Substitutions in a minibinder designed against a glutaredoxin family protein

The target was a glutaredoxin family protein from Nevskia sp.

Target sequence: MADTSALTLLSREGCGLCEEFHEAFAAACPDLLPRLTVADVDSRAGWAGRWGKVIPVLIDDHGTLLCETFFDEHRLRAALADGAGR

Starting binder sequence: RSSYIQIVLYKEGKLSTEEIIAQVTAEAAKLGLELISASRVEFDPYHTGLRMVFRRPSDGKEFTARVVIAEDENEDESRFQNAQGREN

Here is the predicted structure of the unmutated complex.
């Protein structure tokens, strides 16, 4: 199906693991990179409360966790395939 | 060529550093790996944990595990996340 939904990487300034996650995503998934926005987890109270202790977190536009902490292409693509049925 | 094992542990029941090392070592043993070293590290200002180095005895290849210890204050967020290796 069409994969036009937004992907958001929740991050913070100075988060080395977040930078590493982003670099790994860009290298492995150039096809998904146009859908990706990197956002400060503290920019919304709902994000900070839910994920502030577990960044980096990649979520879809429903707030579903797709991948966290260490980038894993296989897990991401499997999660996207499952989410396509929602 | 180095391989990476990446692990996230949520603080369920306040496991000690020794218990964490034992659990990770037990999981690595299922992959045929032996623990060489473990040390506490700060990966960045938001992430602390352990750097653990393993060796596969069959060929001497070394694998670094980065164990991130995360606080979990919610039941829906309480879970053990398994190691992910790029090549074992």
């Amino acid at each position: 199906m069409a994969d036009t939904s937004a992907l958001t990487l929740l991050s913070r300034e100075g988060c080395g693991l977040c930078e590493e996650f982003h670099e790994a995503f860009a290298a492995a998934c150039p096809d998904l990179l146009p859908r990706l926005t990197v956002a400060d987890v503290d920019s919304r109270a709902g994000w900070a409360g839910r994920w502030g202790k577990v960044i980096p977190v990649l979520i879809d536009d429903h707030g579903t966790l797709l991948c966290e902490t260490f980038f894993d292409e296989h897990r991401l693509r499997a999660a996207l395939a499952d989410g396509a049925g929602r | 060529r180095s391989s990476y094992i990446q692990i996230v542990l949520y603080k369920e029941g306040k496991l000690s550093t020794e218990e964490i090392i034992a659990q990770v070592t037990a999981e690595a043993a299922k992959l045929g790996l032996e623990l060489i070293s473990a040390s506490r590290v700060e990966f960045d200002p938001y992430h602390t944990g352990l750097r653990m180095v393993f060796r596969r005895p069959s060929d001497g290849k070394e694998f670094t595990a980065r164990v991130v210890i995360a606080e979990d204050e919610n039941e829906d967020e309480s879970r053990f996340q398994n190691a992910q290796g790029r090549e074992n």

All structures and binding effects described here were predicted by computation, not measured.

Step 1. Asp44→Asn + Pro45→Glu + Arg79→Phe + Gln84→Leu ranked far lower than the parent sequence (the best design so far, here the starting binder), with no reliable binding mode. Binder loop residue Asp44 had rested against target Cys15 and Gly16 and hydrogen-bonded to the Gly16 and Leu17 backbone. On the binder's fifth strand, Arg79 had formed a salt bridge with target Glu68. Pro45 and Gln84 had only grazed the target. No single substitution could be blamed.

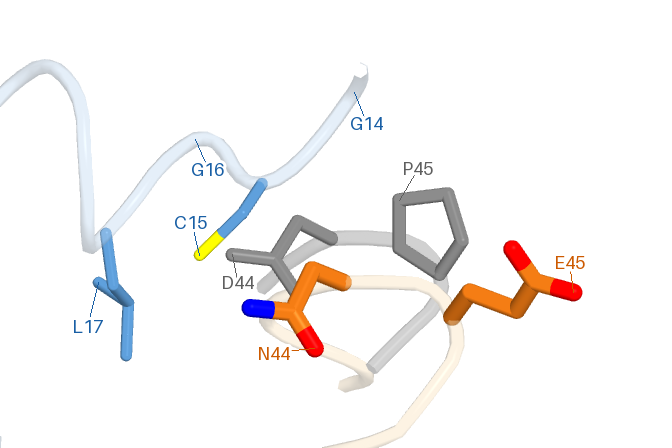
Asp44→Asn and Pro45→Glu on the parent pose near target Gly14 to Leu17, with old side chains gray, new ones orange and target residues blue. Here and below, any dashes link polar atoms that lie close in one sampled model; only those that persist from model to model count as bonds in the text.

Step 2. Thr48→Asp was predicted to be neutral. Neither residue at this binder loop position made persistent contact with the target, so the added charge had no evident partner. Thr48 was kept.

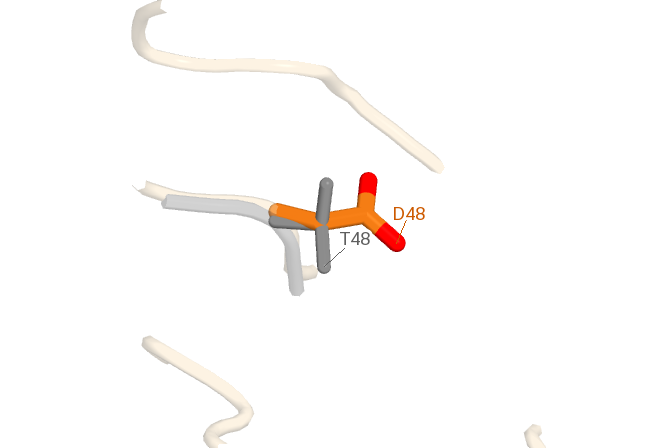
Thr48→Asp, with no target residue near enough to show.

Step 3. With Ile7→Trp + Pro45→Gln + Tyr46→Met + Val68→His, computed binding fell sharply and the binder could not be placed reliably. Its loop residue Tyr46 had lain against target Arg12, Gly14 and Cys15, hydrogen-bonding to the Glu13 backbone, while Val68 on its fourth strand had contacted target Thr69 and Phe70. Met lacks the ring and hydroxyl of Tyr, and His is bulkier and more polar than Val, so either may have contributed. Ile7 and Pro45 had been peripheral.

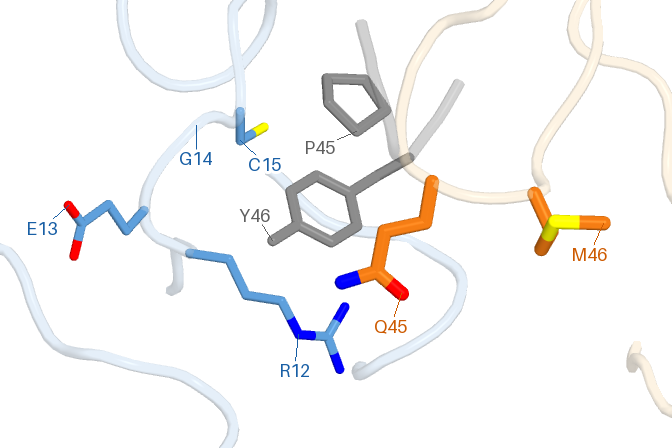
Tyr46→Met and Pro45→Gln on the parent pose near target Arg12 to Cys15.

Step 4. Glu73→Lys left the ranking about the same and was not adopted. Binder loop residue Glu73 had formed a salt bridge with target Lys53, whereas the new Lys simply leaned against that residue. Tolerance of a charge reversal suggested that this ion pair contributed little.

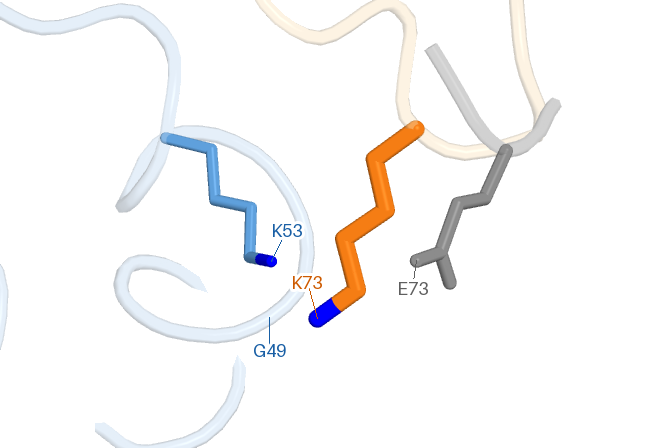
Glu73→Lys beside target Gly49 and Lys53.

Step 5. Tyr46→Asp + His47→Ala + Val68→Phe + Gln81→Asn was predicted to be strongly deleterious, and no dependable complex emerged. Binder loop residue His47 had nestled against target Leu17 and Ile55 and hydrogen-bonded to the Ile55 backbone, which an Ala side chain cannot do. The variant also lost the Tyr46 ring and put a larger residue beside target Phe70, leaving several plausible causes. Binder Gln81 had made no lasting contact.

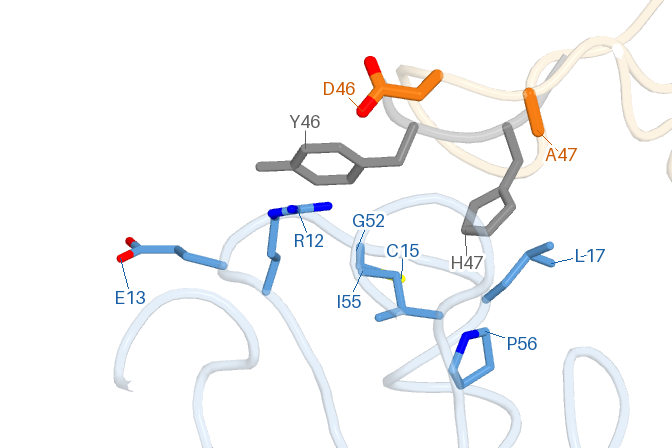
Tyr46→Asp and His47→Ala on the parent pose near target Arg12, Cys15, Leu17 and Ile55.

Step 6. The modelled interaction became much weaker with Glu77→Tyr, and the binding mode was uncertain. Glu77 lay in a binder loop without a stable target partner, so the contacts did not explain the result.

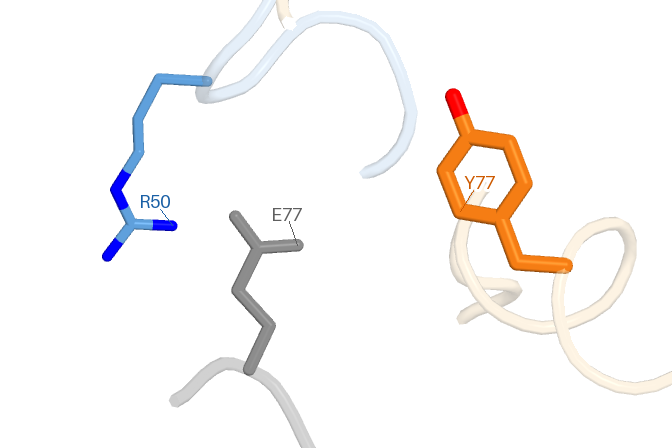
Glu77→Tyr on the parent pose near target Arg50.

Step 7. Asp44→Thr was expected to reduce affinity greatly, and by itself left the binder without a reliable pose. Binder Asp44 had hydrogen-bonded to the backbone of target Gly16 and Leu17, at the start of a helix. A carboxylate suits the free amide groups and partial positive charge at such a site, and neutral, branched Thr probably could not stand in for it. The same reasoning might apply to the uncharged Asn in step 1.

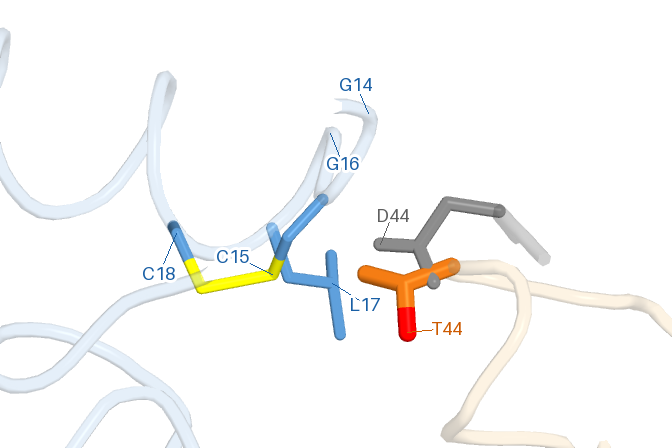
Asp44→Thr on the parent pose near target Gly14 to Cys18.

Step 8. Computed binding was essentially unchanged by Arg79→Leu, and Arg79 stayed. The binder's salt bridge to target Glu68 disappeared, and Leu found no replacement contact. That bridge therefore appeared dispensable, and its loss was unlikely to account for step 1.

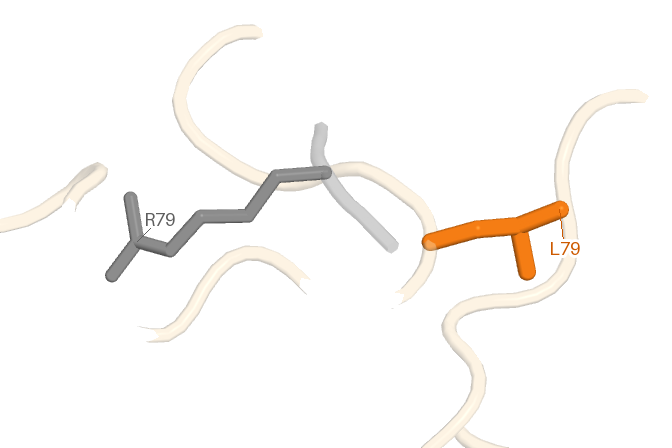
Arg79→Leu, with the old binder laid onto the new pose and no target residue in range.

Step 9. Tyr46→Asp + Glu71→Tyr + Glu73→Lys + Glu77→Met ranked far below the parent sequence and gave no trustworthy pose. Binder Glu71 had only brushed target Lys53, and Glu73→Lys had been neutral alone. Removing the Tyr46 ring from target Arg12, Gly14 and Cys15 was a plausible cause, but binder position 77 had also proved sensitive, and the effects could not be separated.

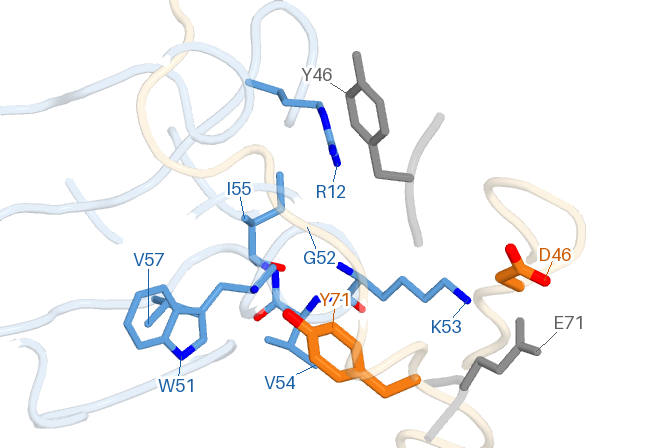
Tyr46→Asp and Glu71→Tyr on the parent pose near target Arg12, Trp51, Lys53 and Ile55.

Step 10. For His47→Ser + Val68→Leu + Glu77→Ser + Gln81→Tyr, computed binding went down steeply, with no well-defined complex. Ser was probably too short to reproduce the contacts of binder His47 with target Leu17 and Ile55, and Leu may have fitted target Thr69 and Phe70 less well than Val. Binder positions 77 and 81 had lacked regular contacts, although indirect effects remained possible.

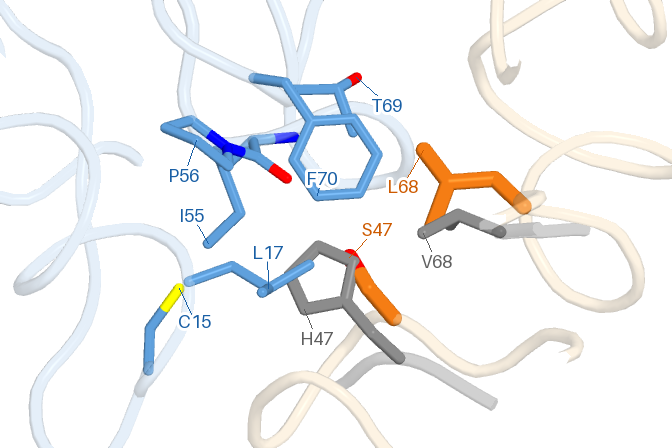
His47→Ser and Val68→Leu on the parent pose near target Leu17, Ile55, Thr69 and Phe70.

Step 11. Gly85→Leu was predicted to be beneficial and was carried into the parent sequence. Neither residue at this fifth-strand position persistently touched the target, but the pose shifted. Binder Gln84 came to rest on target Phe70, while binder Gln6 stopped packing against Phe70 and Val8 moved off Thr69 and Phe70. Leu favors strand structure more than Gly does, so the gain may have come indirectly through the binder's sheet.

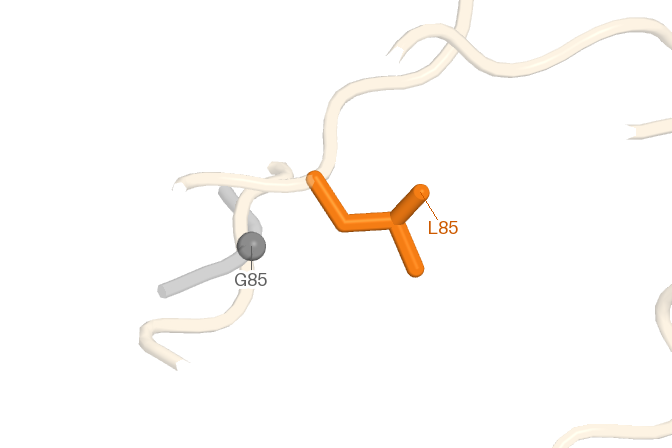
Gly85→Leu, with the old binder laid onto the new pose and no target residue nearby.

Step 12. Ala70→Leu ranked level with the new parent sequence, which was retained. Ala70, on the binder's fourth strand, had made no consistent contact. Leu just reached target Lys53 and Val54, apparently too lightly to matter.

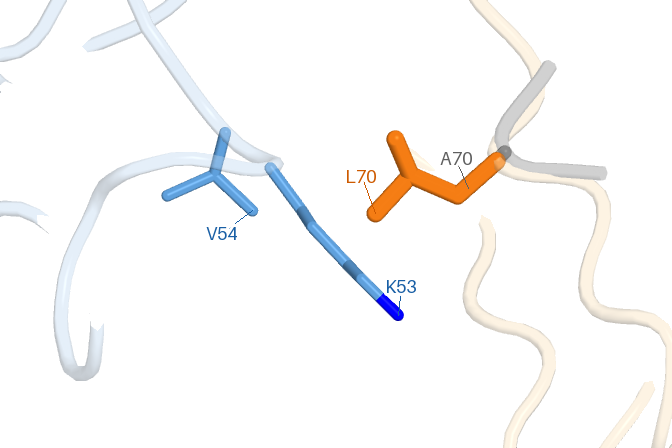
Ala70→Leu beside target Lys53 and Val54.

Step 13. Tyr46→Ile weakened the modelled interaction and was discarded. Ile kept contact with target Cys15 and reached Ile55, but gave up the packing against Arg12 and Gly14 and the hydrogen bond to the Glu13 backbone. This target loop therefore seemed to favor the long, flat, hydroxyl-bearing Tyr over a merely hydrophobic residue, consistent with the Met and Asp variants.

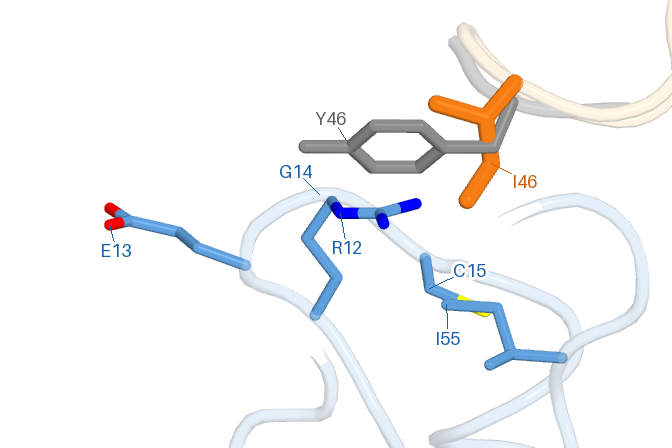
Tyr46→Ile among target Arg12 to Cys15 and Ile55.

Step 14. Gln6→Asn + Leu9→Gly + Ala70→Leu + Gln81→Phe was expected to enhance affinity, and the variant became the parent sequence. On the binder's first strand, Gln6 had hydrogen-bonded to the target Phe70 backbone and leaned on Asp72; the shorter Asn hydrogen-bonded to Asp72 instead. Binder Leu70 now packed against target Val54, and binder Val68 and Glu73 gained packing with target Leu17 and Lys53, respectively. Binder positions 9 and 81 remained without steady contacts. Ala70→Leu had been neutral alone, and no individual substitution could be credited.

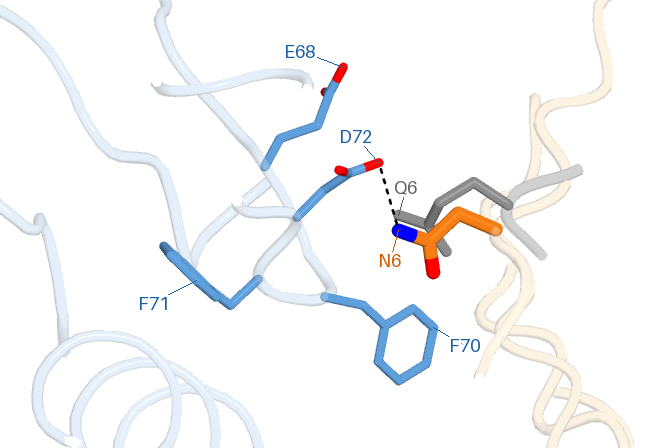
Gln6→Asn near target Glu68, Phe70, Phe71 and Asp72.

Step 15. Asn6→Gln + Asp44→Ser + Val68→Phe + Gln84→Arg ranked much lower, and its placement on the target was unresolved. The binder lost the Asp44 carboxylate, which in light of step 7 might have been enough. The other substitutions enlarged binder Asn6, the partner of target Asp72, along with Val68 and Gln84, which had flanked target Phe70, so crowding was also possible.

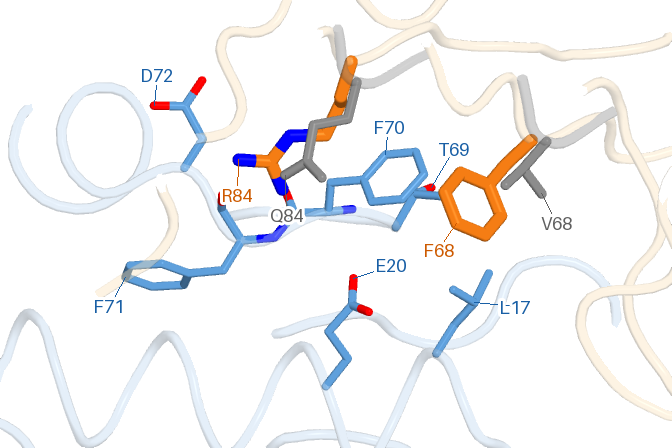
Val68→Phe and Gln84→Arg on the parent pose near target Leu17, Glu20, Thr69 and Phe70.

Step 16. Computed binding dropped markedly with Asp44→Asn + His47→Asn + Ser78→Pro + Asn82→Pro, again without a credible pose. Binder Asp44 and His47 had both hydrogen-bonded to the target backbone. Binder Asn82 had packed against and hydrogen-bonded to target Thr69, whereas Ser78 had no regular partner. Both prolines fell in the fifth strand and may additionally have disrupted the binder's sheet.

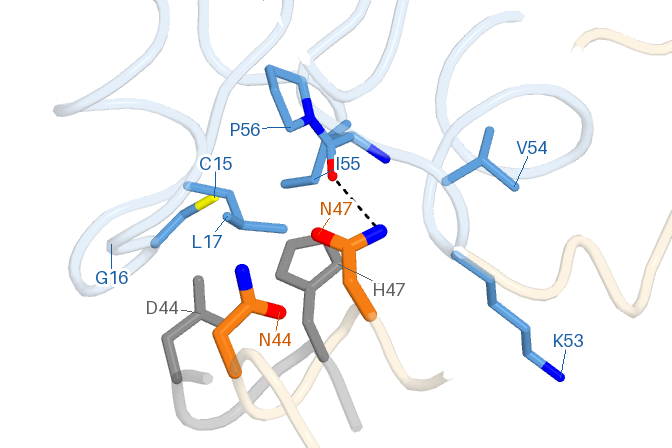
His47→Asn and Asp44→Asn near target Cys15, Gly16, Leu17 and Ile55.

Step 17. The modelled interaction grew stronger with Tyr10→Ser, which was adopted. In the starting binder, loop residue Tyr10 had contacted target Val54 and Glu68, but in the parent sequence it no longer engaged the target steadily, and neither did Ser. Neighboring binder Lys11 gained a salt bridge with target Glu68, perhaps because removing the ring let the loop rearrange.

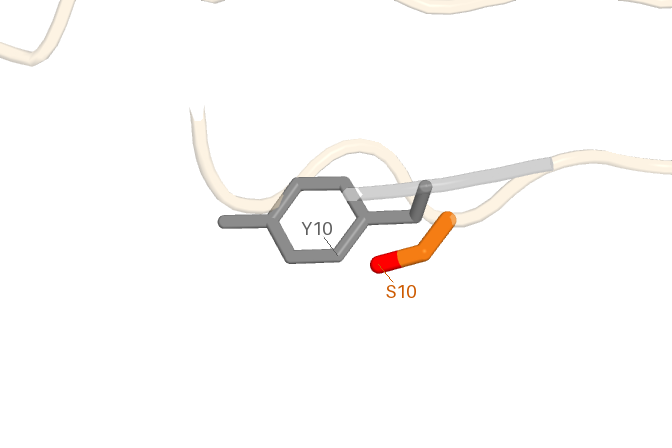
Tyr10→Ser, with no target residue close enough to draw.

The best design carried Gln6→Asn + Leu9→Gly + Tyr10→Ser + Ala70→Leu + Gln81→Phe + Gly85→Leu. It ranked far higher than the starting binder and had a confidently predicted interface.

Final binder sequence: RSSYINIVGSKEGKLSTEEIIAQVTAEAAKLGLELISASRVEFDPYHTGLRMVFRRPSDGKEFTARVVILEDENEDESRFFNAQLREN

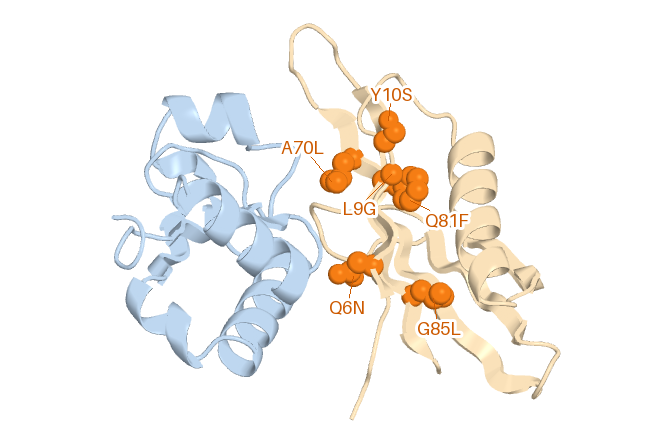
The final complex, with the target pale blue, the binder pale orange and side chains that differ from the start as orange spheres.

The predictions favored, above all, a binder loop fitted to target Arg12 to Leu17. This called for Asp at binder position 44, facing the Gly16 and Leu17 backbone, and Tyr at 46, lying along Arg12 to Cys15. Binder Phe43 and His47 covered target Leu17, with His47 also hydrogen-bonding to the Ile55 backbone, although His47 was never changed alone.

A second patch centered on target Thr69 and Phe70. It was met by compact, hydrophobic binder Val68, flanked by Arg66, which also paired with target Glu20, and by polar Asn82 and Gln84. Every replacement of Val68 was larger and ranked far lower, but always alongside other substitutions. Nearby, binder Tyr4 and Asn6 hydrogen-bonded to the target Phe71 backbone, and Asn6 also to Asp72. Elsewhere, binder Leu70 covered target Val54, and binder Lys11, Asp72 and Glu73 paired with target Glu68, Arg50 and Lys53, respectively, although Lys11 also lay near the like charge of target Arg75.

The predictions argued against replacing binder Asp44 or Tyr46, against Tyr at position 77 and, less certainly, against bulk at 68 or proline in the fifth strand. The salt bridges tested at 73 and 79 mattered little. They favored preserving the loop contacts while varying residues just outside the interface, where Leu85 and Ser10 each raised computed binding without steadily touching the target.